The target is a plasmid stabilization protein from Cytophagales.

Target sequence: MKIQSHGSFERDLKKLPDAVLDEIEKIYVAIEEAQSLNDLTYSVRKMEGNKKLKAFRLRLGENSDYRIGFYLEGDTVVLSRILNRKDIYKKFPPKK

Starting minibinder: SERERREAVEEYLRRMLRYADEAEADPDLAKDGAREIIREMKADPEVRKHPRYPDLLQALEVILLSLLGGESREEFARRVREEIRRYRAQ

Modelled complex:
């Protein structure tokens, strides 16, 4: 699948420690090699609260507190946020 | 030693600068070149765990992830040059 990232995702990246950024680079490789979300070995769940909005969250690792919030547009994964578990539920998807 | 760590980091920075120039000049240049250089830096114990360089590694990794996420090659090159200039000024 292809990758695009929002400016909000980059702003979130700048706050992360090296170990988390290393894991995100591995996730980029996994997304690039995958044909669909089902090919990912990471836990991926659809975000609830807006039945019409198809937003997802990915857990970075089995014990990680970090989540990537993203949208799927055709074959492109659009990365929106990278936040801890508590903040991802508050801030993604954005309300307006 | 500190001298050896500085020399190792400087060699990676020269490679990043050369890649940035090539990427700006060639819109078809594969982004994997930047990924390769950053992965080699991260795997080098003289670079990755040294207390002096963690901010540089973080900055370069964010720049890599931004390029892989669709940022322009011109902006990538500008950011690489800026971070290396900032590091060398210390």
């Amino acid at each position: 699948m292809k990758i695009q990232s929002h400016g909000s995702f980059e702003r979130d990246l700048k706050k992360l420690p090296d170990a988390v950024l290393d894991e995100i680079e591995k996730i980029y490789v996994a997304i690039e090699e995958a044909q669909s979300l089902n090919d990912l070995t990471y836990s991926v769940r659809k975000m609830e609260g807006n039945k019409k909005l198809k937003a997802f969250r990915l857990r970075l690792g089995e014990n990680s507190d970090y989540r990537i919030g993203f949208y799927l547009e055709g074959d492109t994964v659009v990365l929106s946020r990278i936040l801890n578990r508590k903040d991802i539920y508050k801030k993604f998807p954005p309300k307006k | 030693s500190e001298r050896e760590r500085r020399e190792a980091v400087e060699e990676y920075l020269r490679r990043m600068l050369r890649y940035a120039d090539e990427a700006e000049a060639d819109p078809d240049l594969a982004k994997d070149g930047a990924r390769e250089i950053i992965r080699e830096m991260k795997a080098d114990p003289e670079v990755r765990k040294h207390p002096r360089y963690p901010d540089l590694l973080q900055a370069l990794e964010v720049i890599l992830l931004s390029l892989l996420g669709g940022e322009s090659r011109e902006e990538f090159a500008r950011r690489v040059r800026e971070e290396i200039r900032r590091y060398r000024a210390q």

The structures and outcomes that follow come from a computational model, and although plausible, none has been checked by experiment.

The first step mutates binder Lys42 to Met and Glu61 to Ile. Lys42 forms a salt bridge with target Asp22, while Glu61 rests against target Leu21, close to the like charges of Asp18 and Asp22. The result is a large predicted loss, and the starting design remains the incumbent. The model cannot place the variant reliably. Giving up a salt bridge and setting hydrophobic groups beside carboxylates may both contribute.

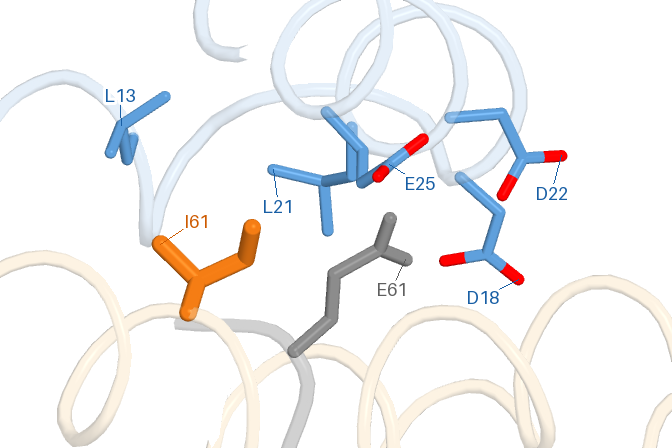
Glu61 to Ile near target Asp18, Leu21 and Asp22, with the old side chain gray, the new one orange and target residues blue. These views use one predicted model apiece and draw its polar contacts as dashes; the description keeps to bonds found in a majority of the models.

Step two changes Leu65 to Ile and Leu68 to Val on the binder's fourth helix. Leu65 lies against target Leu13, Ile24, Glu25 and Tyr28, and Leu68 also meets Tyr28. In silico, the pair underperforms badly. No dependable pose emerges. Both replacements are hydrophobic, but their beta branching suits a helix less well and may spoil the fit.

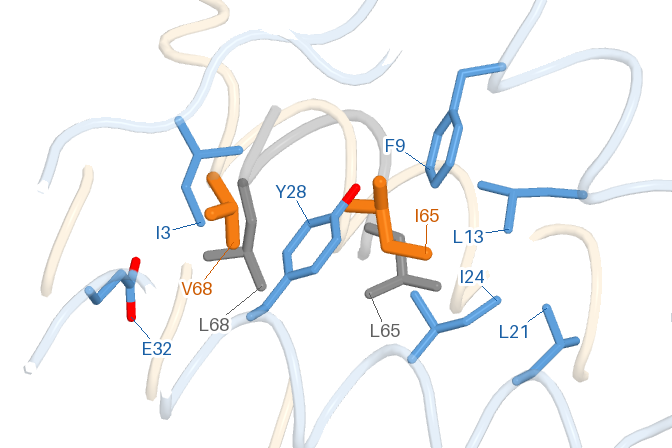
Leu65 to Ile and Leu68 to Val, with target Leu13, Ile24 and Tyr28.

Next come Arg48 to Lys and Glu61 to Arg. Arg48, in the third helix, has no lasting target contact, and Glu61 faces the target's two aspartates. A heavy predicted loss follows, with the binding mode left uncertain. Reversing the charge looks attractive on paper, but arginine may be too long for this position.

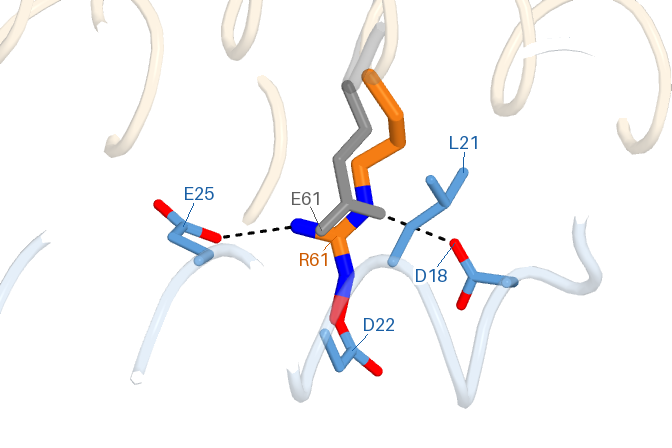
Glu61 to Arg beside target Asp18, Leu21, Asp22 and Glu25.

Step four combines Pro54 to Arg with Gln58 to Phe. Pro54 makes no consistent contact, whereas Gln58 hydrogen-bonds to the backbone of target Lys14 and Leu16 and leans on Leu21. This variant falls far behind the incumbent in silico. Its placement is unresolved, perhaps because phenylalanine cannot replace the amide's hydrogen bonds.

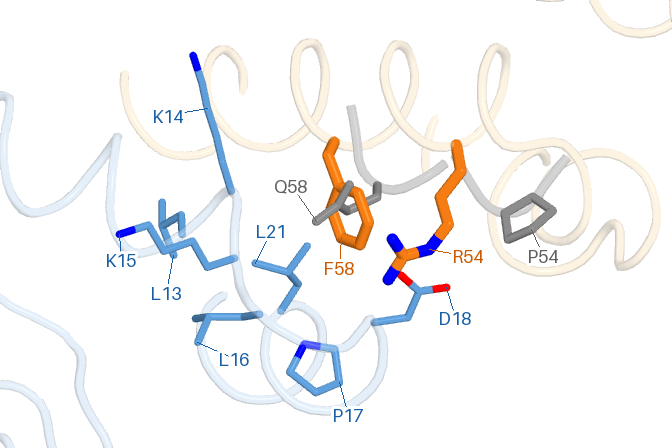
Pro54 to Arg and Gln58 to Phe, with target Lys14, Leu16 and Leu21.

In step five, the mutations are Leu57 to Val and Ser66 to Ala. Leu57 has no stable partner on the target, and Ser66 hydrogen-bonds to target Glu10. The predicted loss is large. Val57 still finds no partner, and Ala66 only grazes Glu10. The missing hydroxyl may matter, as may valine's poorer fit in a helix.

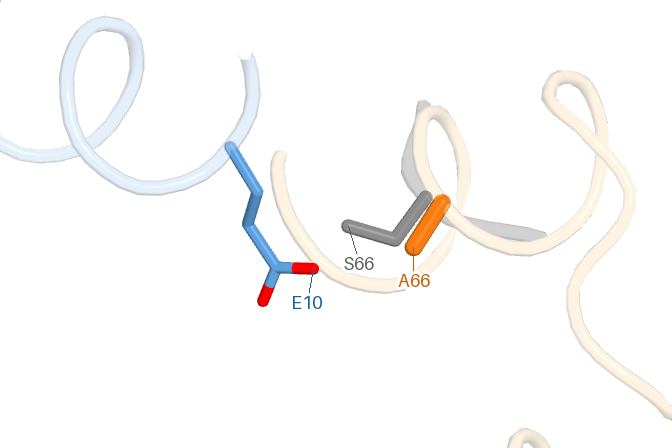
Ser66 to Ala next to target Glu10.

Step six pairs Glu61 to Arg with Leu65 to Lys, changing the residue near the target's aspartates and the leucine between its Leu13 and Tyr28. The design underperforms by a wide margin in silico. The model settles on no clear arrangement, and a charge at position 65 would plausibly be costly against such a hydrophobic surface.

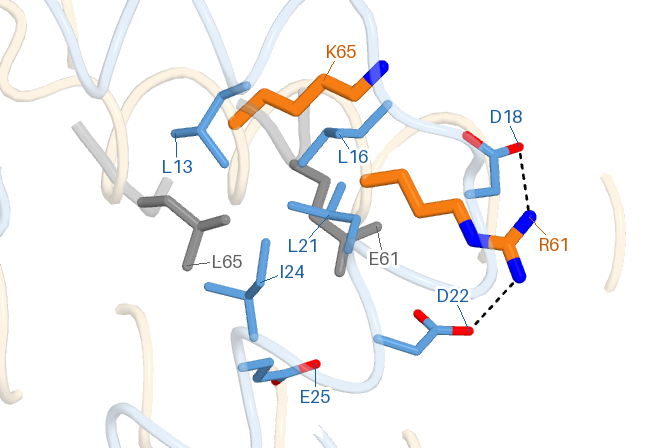
Glu61 to Arg and Leu65 to Lys, with target Leu13, Asp18, Asp22 and Ile24.

Step seven makes Lys42 to Arg and Gly69 to Gln. Lys42 pairs with target Asp22, and Gly69 forms a backbone-to-backbone hydrogen bond with Ser5 in a target strand. The model predicts a steep loss and offers no trustworthy pose. Arginine keeps the charge, so suspicion falls more on position 69, where a side chain could obstruct the close approach of the backbones.

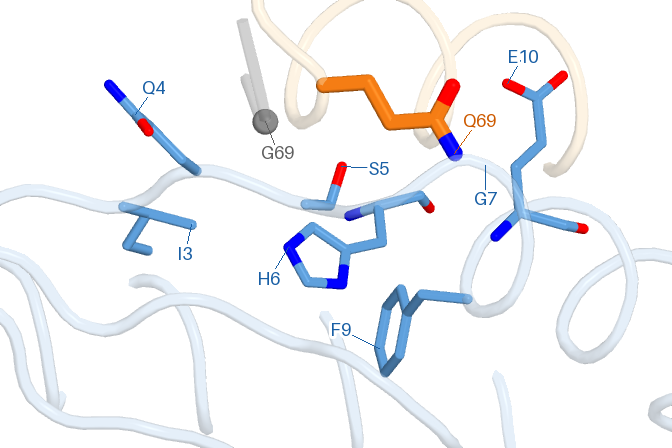
Gly69 to Gln, laid onto the incumbent's pose, near target Ile3, Gln4 and Ser5.

Lys42 to Arg returns in step eight, alongside Leu65 to Gly. These positions supply the bridge to target Asp22 and the packing around target Ile24. The outcome is a large predicted loss, without a reliable placement. Glycine removes the whole hydrophobic side chain and tends to loosen a helix, either of which could hurt.

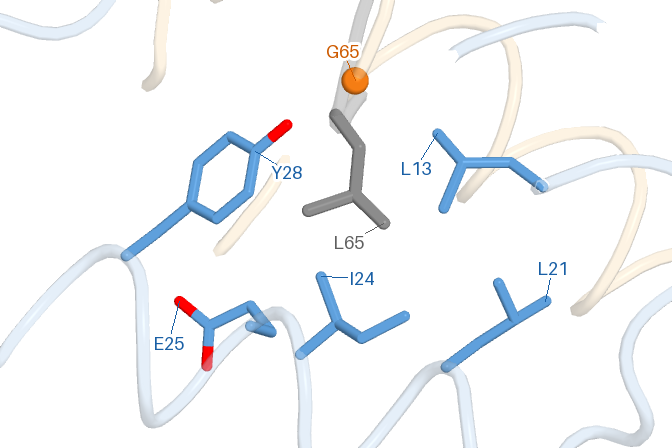
Leu65 to Gly, overlaid on the incumbent's pose, with target Leu13, Ile24 and Tyr28.

Step nine introduces Arg35 to Gln and Arg48 to His. From the second helix, Arg35 forms salt bridges with target Glu25 and Glu32, while Arg48 has no regular contact. In silico, this design does far worse. Gln35 keeps only a hydrogen bond to Glu25, His48 remains unengaged, and binder Leu57 now touches target Asp18. Trading two salt bridges for a neutral bond is a likely cause.

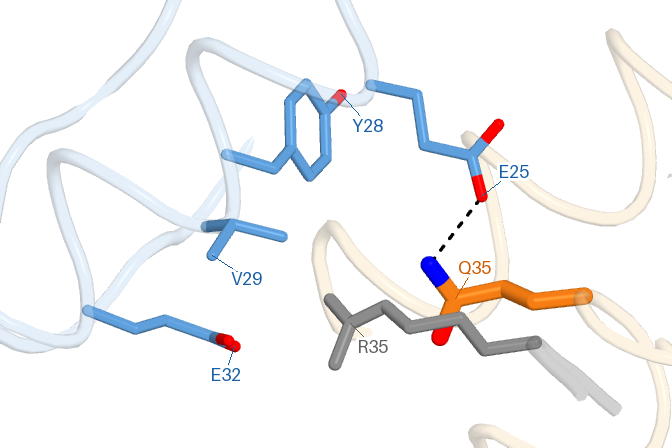
Arg35 to Gln, with target Glu25, Tyr28 and Glu32.

Step ten takes Arg48 to Gly and Leu68 to Asn. Of the two, only Leu68 has a steady contact, with target Tyr28. A severe predicted loss results, and the complex is poorly defined. Asparagine is probably a poor partner for the aromatic ring, and glycine may also weaken the third helix.

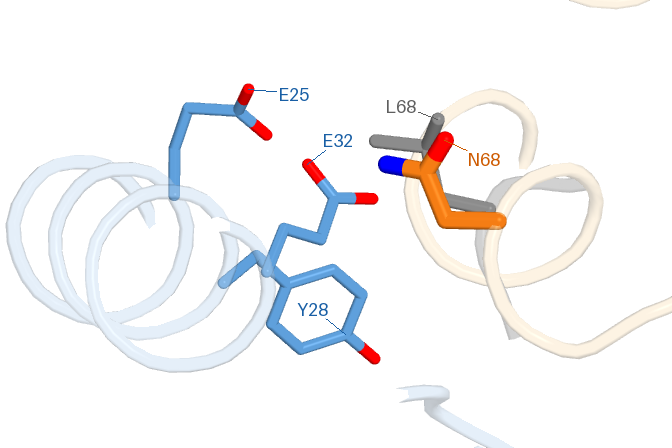
Leu68 to Asn near target Glu25, Tyr28 and Glu32.

Step eleven changes Glu61 to His and Glu71 to Leu. Both glutamates sit near like charges on the target: Glu61 by Asp18 and Asp22, and Glu71, in a loop, by Glu10. This gives a predicted gain, and the variant becomes the incumbent with both mutations. His61 hydrogen-bonds to target Asp18 and Glu25 and lies against Leu21 and Asp22, while Leu71 scarcely reaches Glu10.

Elsewhere, binder Leu57 meets target Asp18, Gln58 bonds to the backbone of target Leu13, and Leu65 reaches target Leu21. Binder Arg39 loses its bridge to target Glu25, and Ser66 its bond to target Glu10, so that bond seems dispensable here. Relief of charge repulsion is a plausible explanation for the gain, though the two mutations cannot be separated.

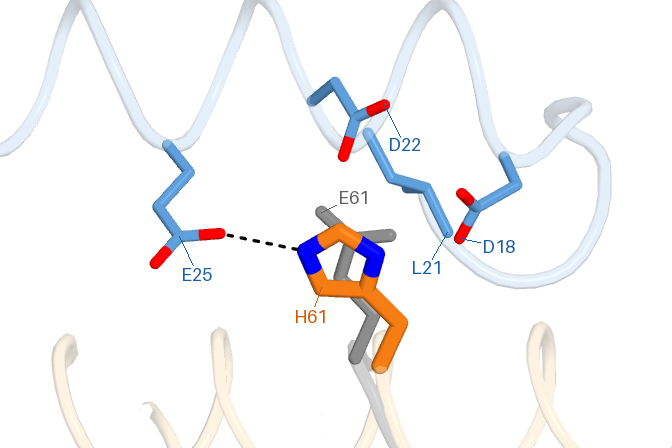
Glu61 to His among target Asp18, Leu21, Asp22 and Glu25.

Step twelve applies Leu57 to Ile and Leu65 to Phe. Leu57 now rests on target Asp18, and Leu65 spans target Leu13, Leu21, Ile24, Glu25 and Tyr28. The variant greatly underperforms the incumbent in silico. Both new residues keep the same partners, and binder Ser66 regains its bond to target Glu10. However, binder Arg35 loses target Glu25, Gln58 loses its bond to target Leu13, and His61 leaves target Asp22. The larger ring may shift the interface, but the contacts do not clearly explain so large a loss.

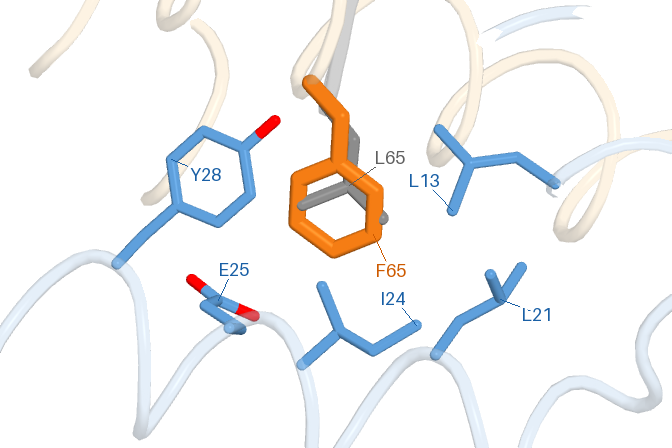
Leu65 to Phe, with target Leu13, Leu21, Ile24, Glu25 and Tyr28.

Step thirteen revisits those positions with Leu57 to Phe, at the contact with target Asp18, and Leu65 to Ala, on the hydrophobic patch. The predicted loss is again large. Phe57 still touches Asp18, but Ala65 retains only a backbone hydrogen bond to target Tyr28. Binder Leu68 picks up target Glu25, while Arg35 loses both salt bridges and Gln58 its bond to target Leu13. Alanine is probably too small to cover the patch.

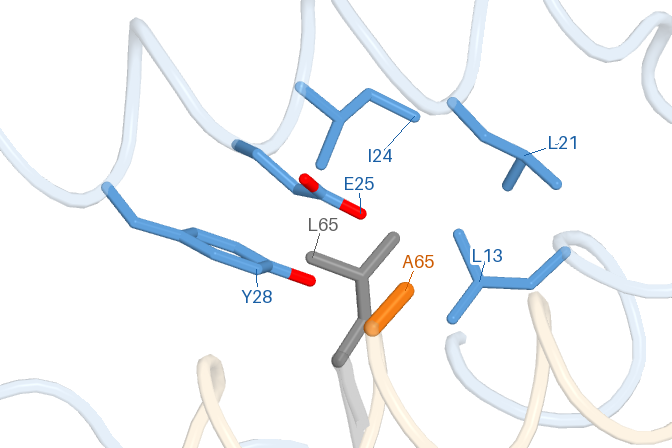
Leu65 to Ala, with target Leu13, Leu21, Ile24, Glu25 and Tyr28.

In step fourteen, the binder takes Gln58 to Tyr and His61 to Arg. Gln58 bonds to the backbone of target Leu13, Lys14 and Leu16, and His61 to target Asp18 and Glu25. The pair trails the incumbent badly in silico, with no convincing pose. This echoes the earlier steps with a ring at 58 or arginine at 61, suggesting that one or both fit poorly.

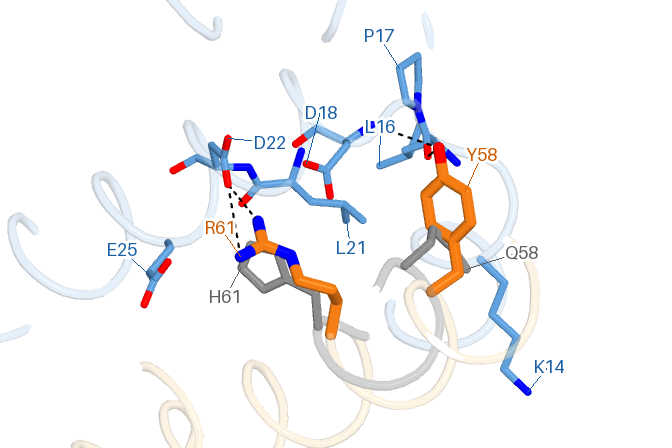
Gln58 to Tyr and His61 to Arg, with target Lys14, Leu16, Asp18 and Glu25.

Step fifteen joins Leu57 to Arg with His61 to Gly. Leu57 touches only target Asp18, whereas His61 contacts target Asp18, Leu21, Asp22 and Glu25. The design outperforms the incumbent in silico and replaces it, carrying both mutations forward. Arg57 lies along Asp18 and Leu21 and forms salt bridges with Asp22 and Glu25, which Gly61 hardly touches.

Binder Lys42 exchanges a bridge to target Asp18 for one to Glu25, Arg35 lets go of Glu25, and Val62 leaves target Leu21. Glycine may open room for the arginine to reach the acidic cluster from one helical turn away, although neither mutation is tested alone.

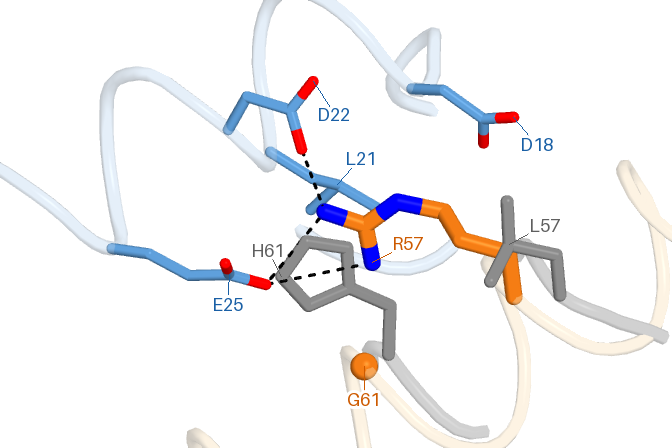
Leu57 to Arg and His61 to Gly, with target Asp18, Leu21, Asp22 and Glu25.

Step sixteen makes Gly61 to His and Leu68 to Arg. Gly61 only brushes target Glu25, and Leu68 sits against target Tyr28. A large predicted loss leaves the incumbent in place, and the variant's pose is uncertain. Histidine was acceptable beside Leu57 but may crowd Arg57, and a charge at 68 may disturb the packing on Tyr28.

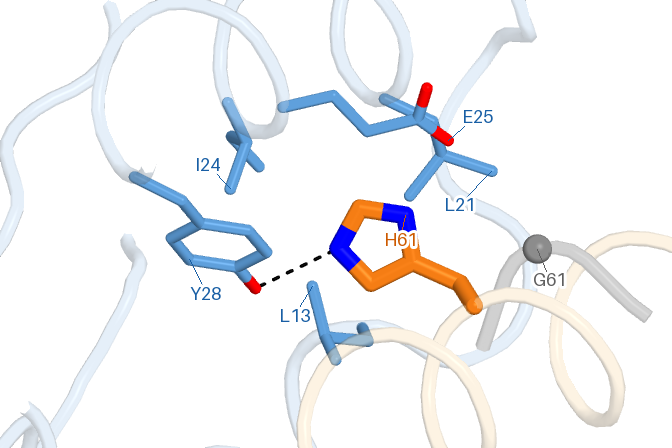
Gly61 to His, with target Leu21, Ile24, Glu25 and Tyr28.

The best design overall comes from step fifteen and differs from the start by Leu57 to Arg, Glu61 to Gly and Glu71 to Leu. It far outperforms the starting design in silico, and its interface is modelled with confidence.

Final sequence: SERERREAVEEYLRRMLRYADEAEADPDLAKDGAREIIREMKADPEVRKHPRYPDLRQALGVILLSLLGGLSREEFARRVREEIRRYRAQ

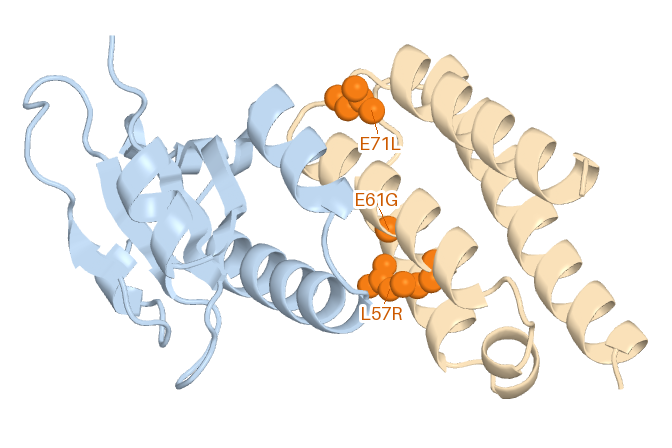
The final complex, with the target pale blue, the binder pale orange and side chains that differ from the start as orange spheres.

Against this target, the predictions favor hydrophobic packing flanked by positive charge. Binder Leu65 covers target Leu13, Ile24 and Tyr28, supported by Val62 on target Leu13 and Lys14, and Leu68 on Tyr28. Binder Arg57 and Lys42 pair with target Asp22 and Glu25, and Arg35 with target Glu32. Gln58 supplies an amide for the backbone of target Leu13 and Lys14, while Gly69 lets the binder's backbone bond to target Ser5. With arginine at 57, glycine is the favored companion at 61.

The predictions argue against acidic residues at binder positions 61 and 71, arginine at 61, aromatic rings at 58, a bulky side chain at 69, loss of the charge at 35, and replacing either leucine at 65 or 68. Since every step changes two residues, each of these preferences is an inference from paired mutations.